Engineer: The target is a bacterial ABM domain-containing protein, with this sequence: MIVRIVRLTLKQEHLAAFERLFESHHDAIESQPGCRGVELLTDPAHRCVRATLSRWDAESYLNAYRSSALFGEIWPETKAMFDAPPTVWTYEVGEAR

The starting minibinder is: QKYGIDWKNAKLSAAQLQALYEEAKRTGDKELAQDIIDYIEDNAKYPPSQTVKIWAELKKLLQ

Predicted structure:
């Protein structure tokens, strides 16, 4: 299982619009093949930061989503809201408990 | 491609990114500047502080 975190620093005037964009697409993203969930995160220390945490059965499903028409609708609109370049982490869930 | 770069599939080193930035700044090439910005936004992982500076400078160039 893959965990992907995308940390965005957004312009203050776009915070509400980003939250609406995420809410409007949440169910569609969760319906993507191999998606186990997607969550919106805030940073209590940085009010203009929003992150998404998504879980995928394998990296191939994540890569297919990133090439999908759905991602092609969401990502350009998201990029227009940036106040800094995004930061991304991709982890494989370990076997250790 | 103008600089021999397949931007969709590119995997640029820090040195390559710096050189492309310097060329865009030197020439005022707005198409190259936009390509670099898109690359950074589409391929960000842990952008180093220089990548953040490049992004900010090129965004300003396009305004």
């Amino acid at each position: 299982m893959i965990v992907r975190i995308v940390r965005l620093t957004l312009k203050q005037e776009h915070l509400a619009a980003f939250e609406r964009l995420f809410e409007s697409h949440h169910d569609a993203i969760e319906s993507q093949p191999g998606c186990r969930g997607v969550e919106l995160l805030t940073d209590p220390a940085h009010r203009c930061v929003r992150a998404t945490l998504s879980r995928w059965d394998a990296e191939s499903y994540l890569n297919a989503y990133r090439s999908s028409a759905l991602f092609g609708e969401i990502w350009p609109e998201t990029k227009a809201m940036f106040d800094a370049p995004p930061t991304v982490w991709t982890y494989e869930v370990g076997e250790a408990r | 491609q103008k600089y021999g770069i397949d931007w969709k599939n590119a995997k640029l080193s820090a040195a390559q990114l710096q050189a492309l930035y310097e060329e865009a700044k030197r020439t005022g090439d707005k198409e190259l500047a936009q390509d670099i910005i898109d690359y950074i936004e589409d391929n960000a992982k842990y952008p180093p502080s220089q990548t953040v500076k490049i992004w900010a400078e090129l965004k300003k160039l396009l305004q």

Analyst: Every structure and binding outcome here comes from prediction, and nothing has been measured.

Engineer: What happens with p.Glu41Phe + p.Pro47Ile?

Analyst: The variant scores below the starting design. Originally, Glu41 in the binder's second helix lies against the target's Lys79 and Phe82, and Pro47 in the following loop rests on target Thr87. The variant has no reliable bound position. Losing proline may loosen the loop, but the paired changes cannot be separated.

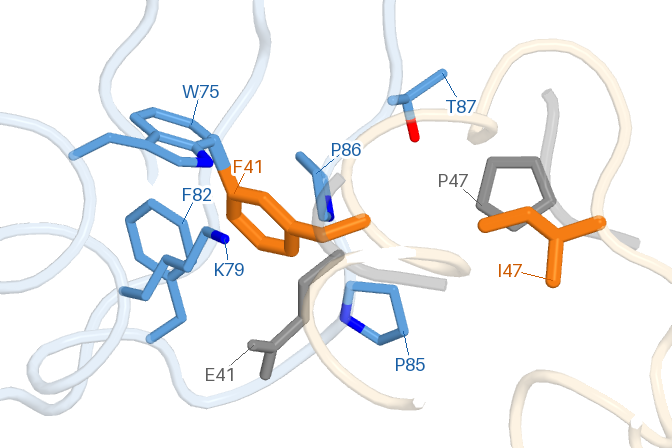
Substitutions p.Glu41Phe + p.Pro47Ile near target Lys79, Phe82 and Thr87, with old side chains gray, new ones orange and target residues blue. The close-ups each come from a single predicted structure, whose polar contacts are dashed; the text follows the consensus of the predictions, so the two can differ.

Engineer: And p.Glu41Phe + p.Tyr46Met?

Analyst: This ranks lower than the start, and its placement is uncertain. The binder's loop residue Tyr46 packs against target Trp89 and hydrogen-bonds to it, whereas methionine has neither the ring nor the hydroxyl. That could matter, as could the phenylalanine shared with the previous variant.

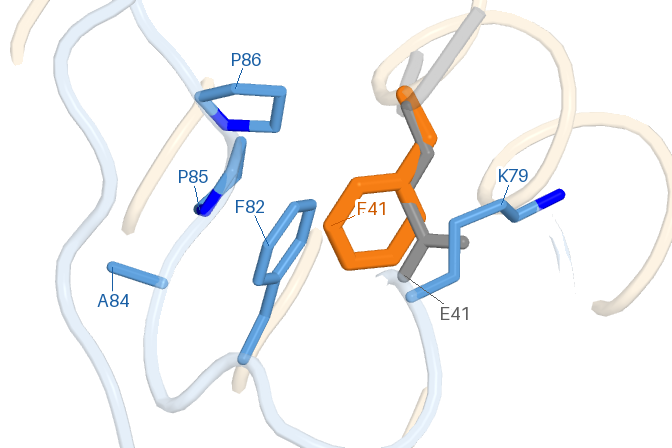
Substitution p.Glu41Phe beside target Lys79 and Phe82.

Engineer: How does p.Ala44Ile + p.Pro47Met fare?

Analyst: Predicted affinity falls relative to the start. The binder's Ala44 sits in the loop against target Pro86, next to where Pro47 meets target Thr87. Branched isoleucine may crowd that spot and methionine may make the loop floppier, though no dependable complex emerges to show either effect.

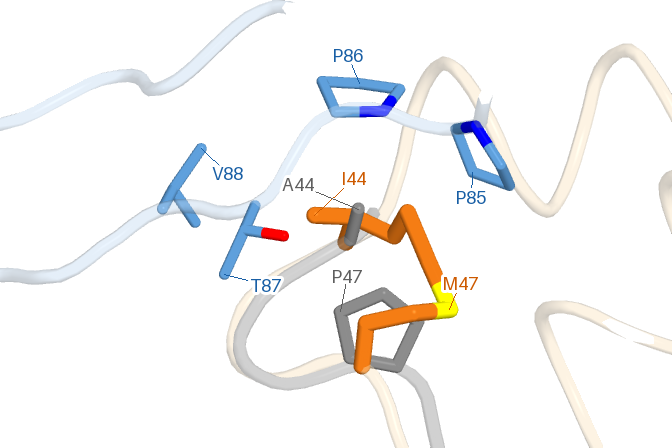
Substitutions p.Ala44Ile + p.Pro47Met along target Pro85, Pro86, Thr87 and Val88.

Engineer: What about p.Asp42Tyr + p.Tyr46Val?

Analyst: It is predicted to bind worse, so the start remains the working design. Asp42, in the binder's second helix, forms a salt bridge with target Lys79 and a hydrogen bond with target Trp75, while its backbone bonds to target Arg66. Tyrosine cannot supply the charge, and valine cannot reproduce Tyr46's hydrogen bond to target Trp89. Either loss might explain why the binder finds no clear position.

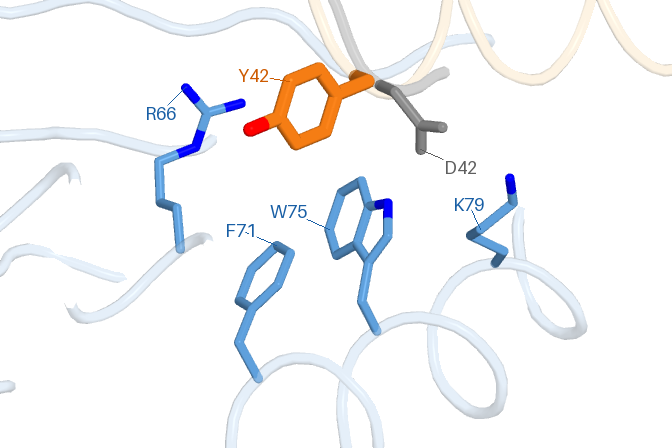
Substitution p.Asp42Tyr among target Arg66, Phe71, Trp75 and Lys79.

Engineer: What does p.Glu41Lys + p.Ala44Gly do?

Analyst: It scores far above the start and becomes the working design. Lys41 lies against target Lys79 and Phe82, as glutamate did. Gly44 trades alanine's contact with target Pro86 for a backbone-to-backbone hydrogen bond with Val88, in a target strand. Having no side chain plausibly lets the loop approach closely enough, although Lys41 may contribute too.

Elsewhere, the binder's Asp42 now packs against target Lys79, and its Thr51 against target Pro85. Binder Asp38 loses its salt bridge to Lys79, and binder Ile40 eases away from Pro85.

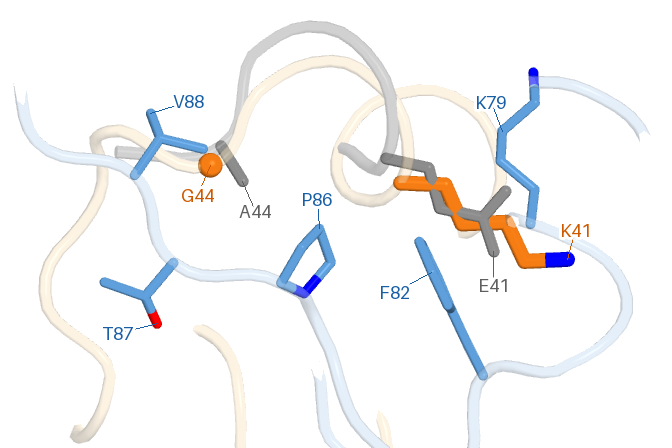
Substitutions p.Glu41Lys + p.Ala44Gly with target Lys79, Phe82, Pro86 and Val88.

Engineer: From there, what about p.Ile40Val + p.Pro48Tyr?

Analyst: The variant ranks far lower than the working design and cannot be placed with confidence. Beforehand, Ile40 in the binder's second helix only grazes target Pro85 and Pro86, and Pro48 in the third helix only grazes target Thr87. Such light contacts do not explain the drop. These residues may instead help hold the binder's shape.

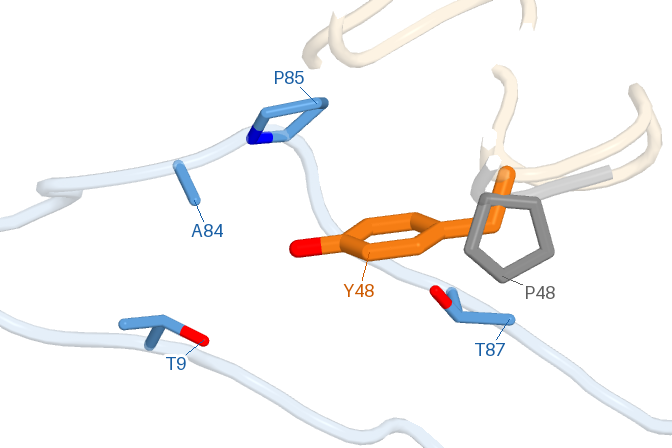
Substitution p.Pro48Tyr near target Thr9, Ala84, Pro85 and Thr87.

Engineer: And p.Gly44Asp + p.Val52Ile?

Analyst: The pair is expected to reduce affinity greatly, and the binding arrangement becomes unclear. Aspartate puts a charged side chain where the binder's Gly44 bonds to the backbone of target Val88, possibly obstructing that approach. Val52, in the binder's third helix, rests on target Pro85, where the larger isoleucine could also fit poorly.

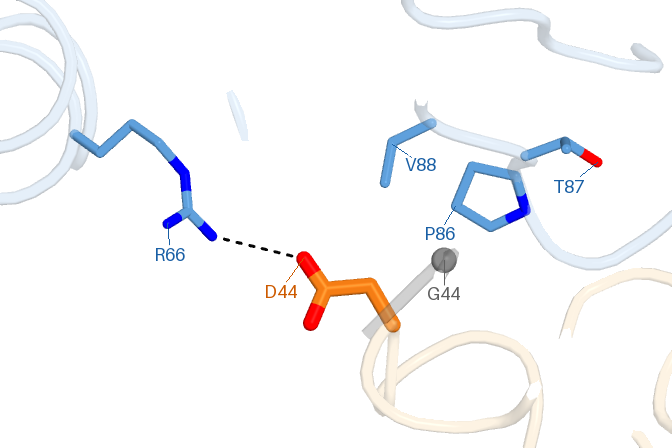
Substitution p.Gly44Asp near target Arg66, Pro86, Thr87 and Val88.

Engineer: How does p.Lys45Phe + p.Trp55Arg compare?

Analyst: It scores far below the working design, with no trustworthy pose. The binder's loop residue Lys45 only brushes target Arg4 and Val88, but Trp55 in its third helix covers the target loop of Phe82, Asp83, Ala84 and Pro85. A broad aromatic ring suits that mostly nonpolar surface. Replacing it with charged arginine is the likelier cause, though Phe45 cannot be excluded.

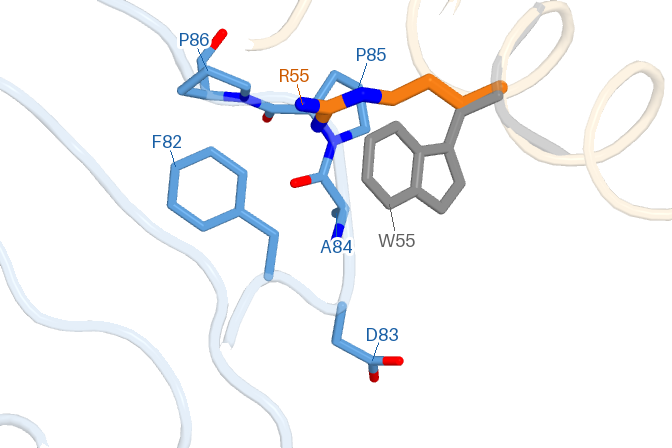
Substitution p.Trp55Arg by target Phe82, Asp83, Ala84 and Pro85, with the variant laid onto the earlier design's pose.

Engineer: What comes of p.Lys45Glu + p.Gln50Leu?

Analyst: Predicted affinity rises, and both substitutions carry forward into the working design. Lys45 placed a positive charge near the target's positive Arg4. Glu45 forms a salt bridge with that arginine and packs against target Val88, while binder Ile40 settles back onto target Pro85. Position 50, in the third helix, has no persistent target contact before or after. The charge reversal is therefore the more apparent explanation, without being isolated.

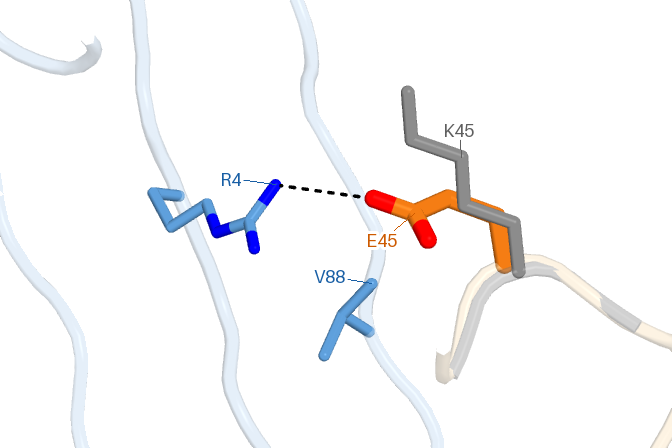
Substitution p.Lys45Glu beside target Arg4 and Val88.

Engineer: And p.Gln1Asn + p.Thr51Leu?

Analyst: This is predicted to bind better and becomes the working design. In the binder's third helix, Thr51 touches target Pro85, whereas Leu51 reaches both Pro85 and Thr87. A longer nonpolar side chain plausibly covers this patch more fully. The binder's first residue makes no lasting target contact in either form, so its role is unclear.

Binder Glu45 also gains hydrogen bonds to the side chain and backbone of target Thr90, and the backbone of binder Asp42 bonds to target Arg66. Binder Ile40 and Val52 both ease off Pro85.

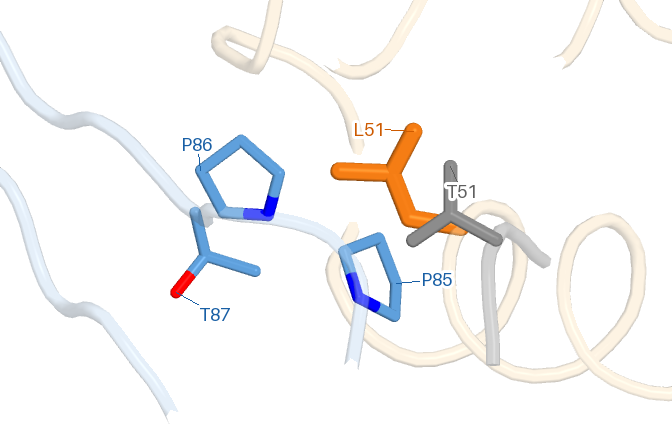
Substitution p.Thr51Leu against target Pro85, Pro86 and Thr87.

Engineer: What is the result of p.Gly44Leu + p.Leu51Ser?

Analyst: Predicted affinity falls steeply from the working design, and no convincing complex forms. Leucine adds bulk where the binder's Gly44 meets the backbone of target Val88. Small, polar serine removes the nonpolar bulk that Leu51 lays over target Pro85 and Thr87. Either could be damaging.

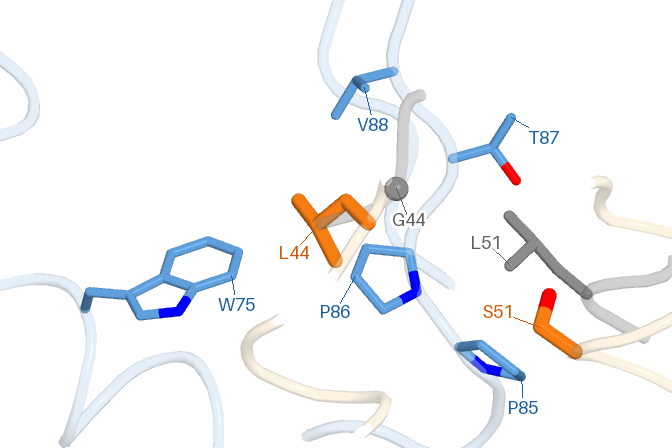
Substitutions p.Gly44Leu + p.Leu51Ser near target Pro85, Pro86, Thr87 and Val88.

Engineer: How about p.Asp42Ser + p.Glu45Gln?

Analyst: It ranks far lower. Ser42 keeps the hydrogen bonds to target Arg66 and Trp75 but loses the packing and salt bridge with target Lys79. Gln45 loses the links to target Arg4 and Thr90 and only skims Val88. A new bond from the backbone of binder Lys41 to Trp75 does not appear to compensate. Both replacements are polar but neutral, which suggests that negative charge matters at one or both sites.

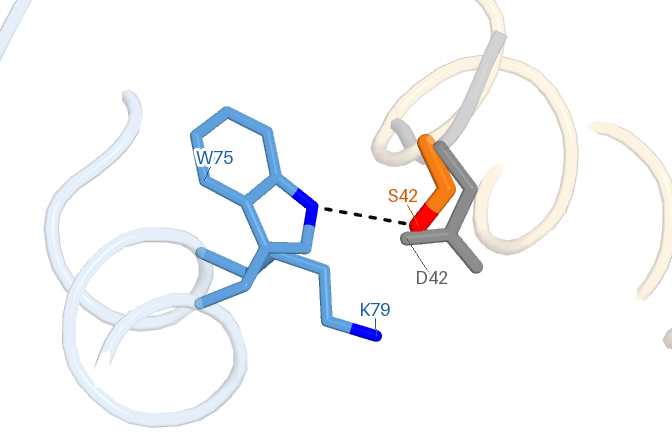
Substitution p.Asp42Ser beside target Trp75 and Lys79.

Engineer: What does p.Asp42Gly + p.Pro48Glu give?

Analyst: The variant is predicted to bind much worse. Gly42 makes only faint contact with the target's Arg66, Trp75 and Lys79. In the working design, Pro48 rests on target Thr87 and Trp89. Glu48 keeps Thr87, gives up Trp89 and forms a salt bridge with target Arg7.

Binder Lys41 again gains the backbone bond to Trp75, while binder Glu45 loses its bond to the backbone of target Thr90. A new salt bridge does not guarantee a better prediction when established contacts go.

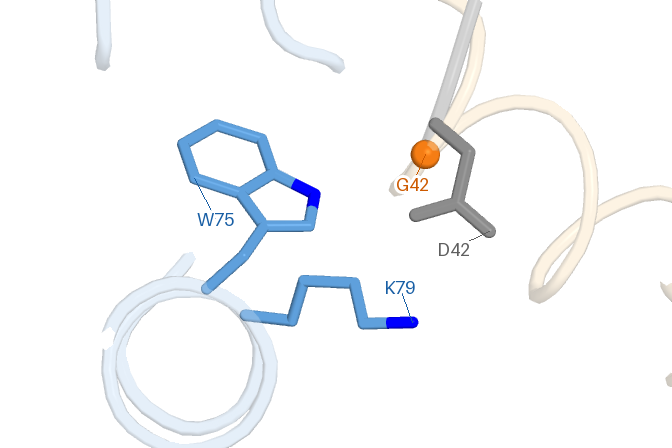
Substitution p.Asp42Gly near target Trp75 and Lys79.

Engineer: And p.Asp42Gly + p.Val52Met?

Analyst: This scores far below the working design. Gly42 retains only the backbone bond to target Arg66. Met52 packs against target Ala84 and Pro85, where valine just brushed Pro85, and the backbone of binder Lys41 bonds to target Trp75. These additions seem unable to replace the aspartate's side-chain contacts, although methionine could carry a cost of its own.

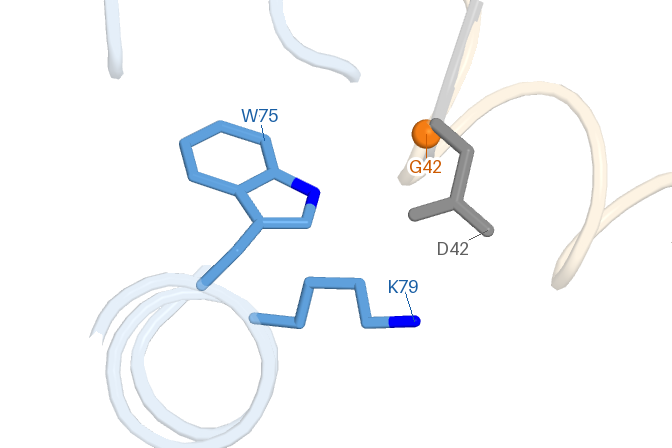
Substitution p.Asp42Gly with target Trp75 and Lys79.

Engineer: What about p.Asp42Glu + p.Glu45Asp?

Analyst: These are expected to reduce affinity sharply. The longer Glu42 keeps the packing and salt bridge with target Lys79 but loses the hydrogen bonds to target Arg66 and Trp75, and the backbone of binder Lys41 bonds to Trp75. The shorter Asp45 still touches target Val88 but no longer engages Arg4 or Thr90. Both charges are preserved, so side-chain length appears to matter as well.

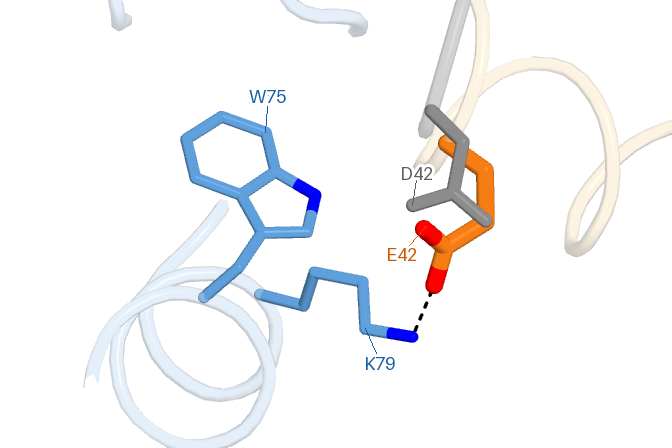
Substitution p.Asp42Glu next to target Trp75 and Lys79.

Engineer: How does p.Asp42Met + p.Gly44Met rank?

Analyst: Far lower than the working design, with its position on the target unresolved. Met42 cannot form aspartate's salt bridge with target Lys79. Met44 may keep the loop away from the backbone of target Val88, consistent with the other bulky replacements there.

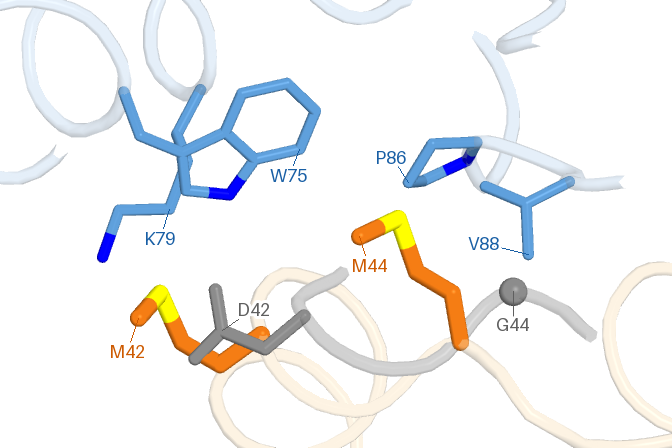
Substitutions p.Asp42Met + p.Gly44Met near target Trp75, Lys79, Pro86 and Val88.

Engineer: And p.Asp42Glu + p.Leu51Phe?

Analyst: Predicted affinity falls a long way, and the pose is unreliable. Glutamate may again be too long to reproduce the bonds of the binder's Asp42, while phenylalanine's rigid ring may fit target Pro85 and Thr87 less well than leucine. Their separate effects are unknown.

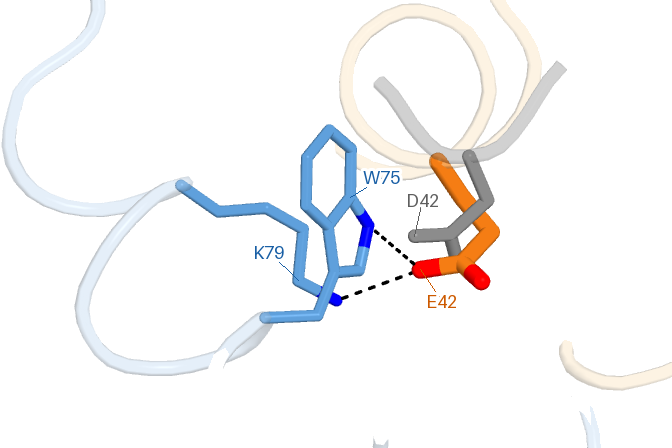
Substitution p.Asp42Glu near target Trp75 and Lys79.

Engineer: Which design is best overall?

Analyst: The one carrying p.Gln1Asn + p.Glu41Lys + p.Ala44Gly + p.Lys45Glu + p.Gln50Leu + p.Thr51Leu. It ranks far higher than the start, and its interface is predicted with confidence.

Its sequence is: NKYGIDWKNAKLSAAQLQALYEEAKRTGDKELAQDIIDYIKDNGEYPPSLLVKIWAELKKLLQ

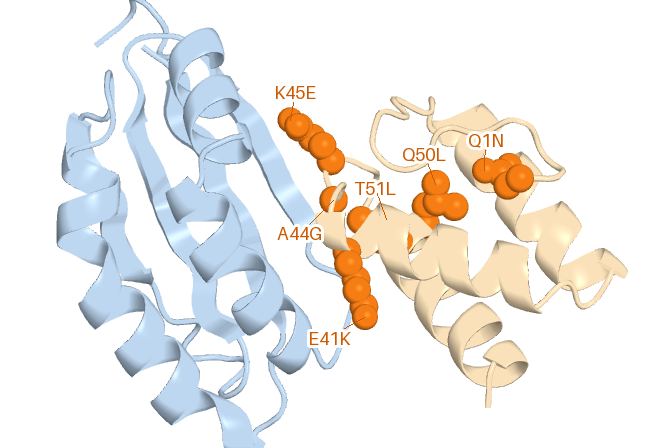
The whole final complex, with the target pale blue, the binder pale orange and side chains that differ from the start as orange spheres.

Engineer: What does this target want from a binder?

Analyst: The predictions favor acidic side chains of particular lengths on either side of a glycine. The binder's short Asp42 engages target Arg66, Trp75 and Lys79, and its longer Glu45 reaches target Arg4, Val88 and Thr90. Between them, Gly44 bonds to the backbone of target Val88.

They also favor close packing around those bonds: binder Lys41 on target Lys79 and Phe82, compact Pro48 on Thr87 and Trp89, nonpolar Leu51 on Pro85 and Thr87, and aromatic Trp55 across the target loop from Phe82 to Pro85.

Because substitutions come in pairs, the lessons about single positions are inferences. With that limit, the predictions argue against neutralizing or resizing the binder's acids at 42 and 45, adding bulk at 44, replacing the proline at 48, putting a small polar or aromatic residue at 51, or exchanging the ring at 55 for a charge.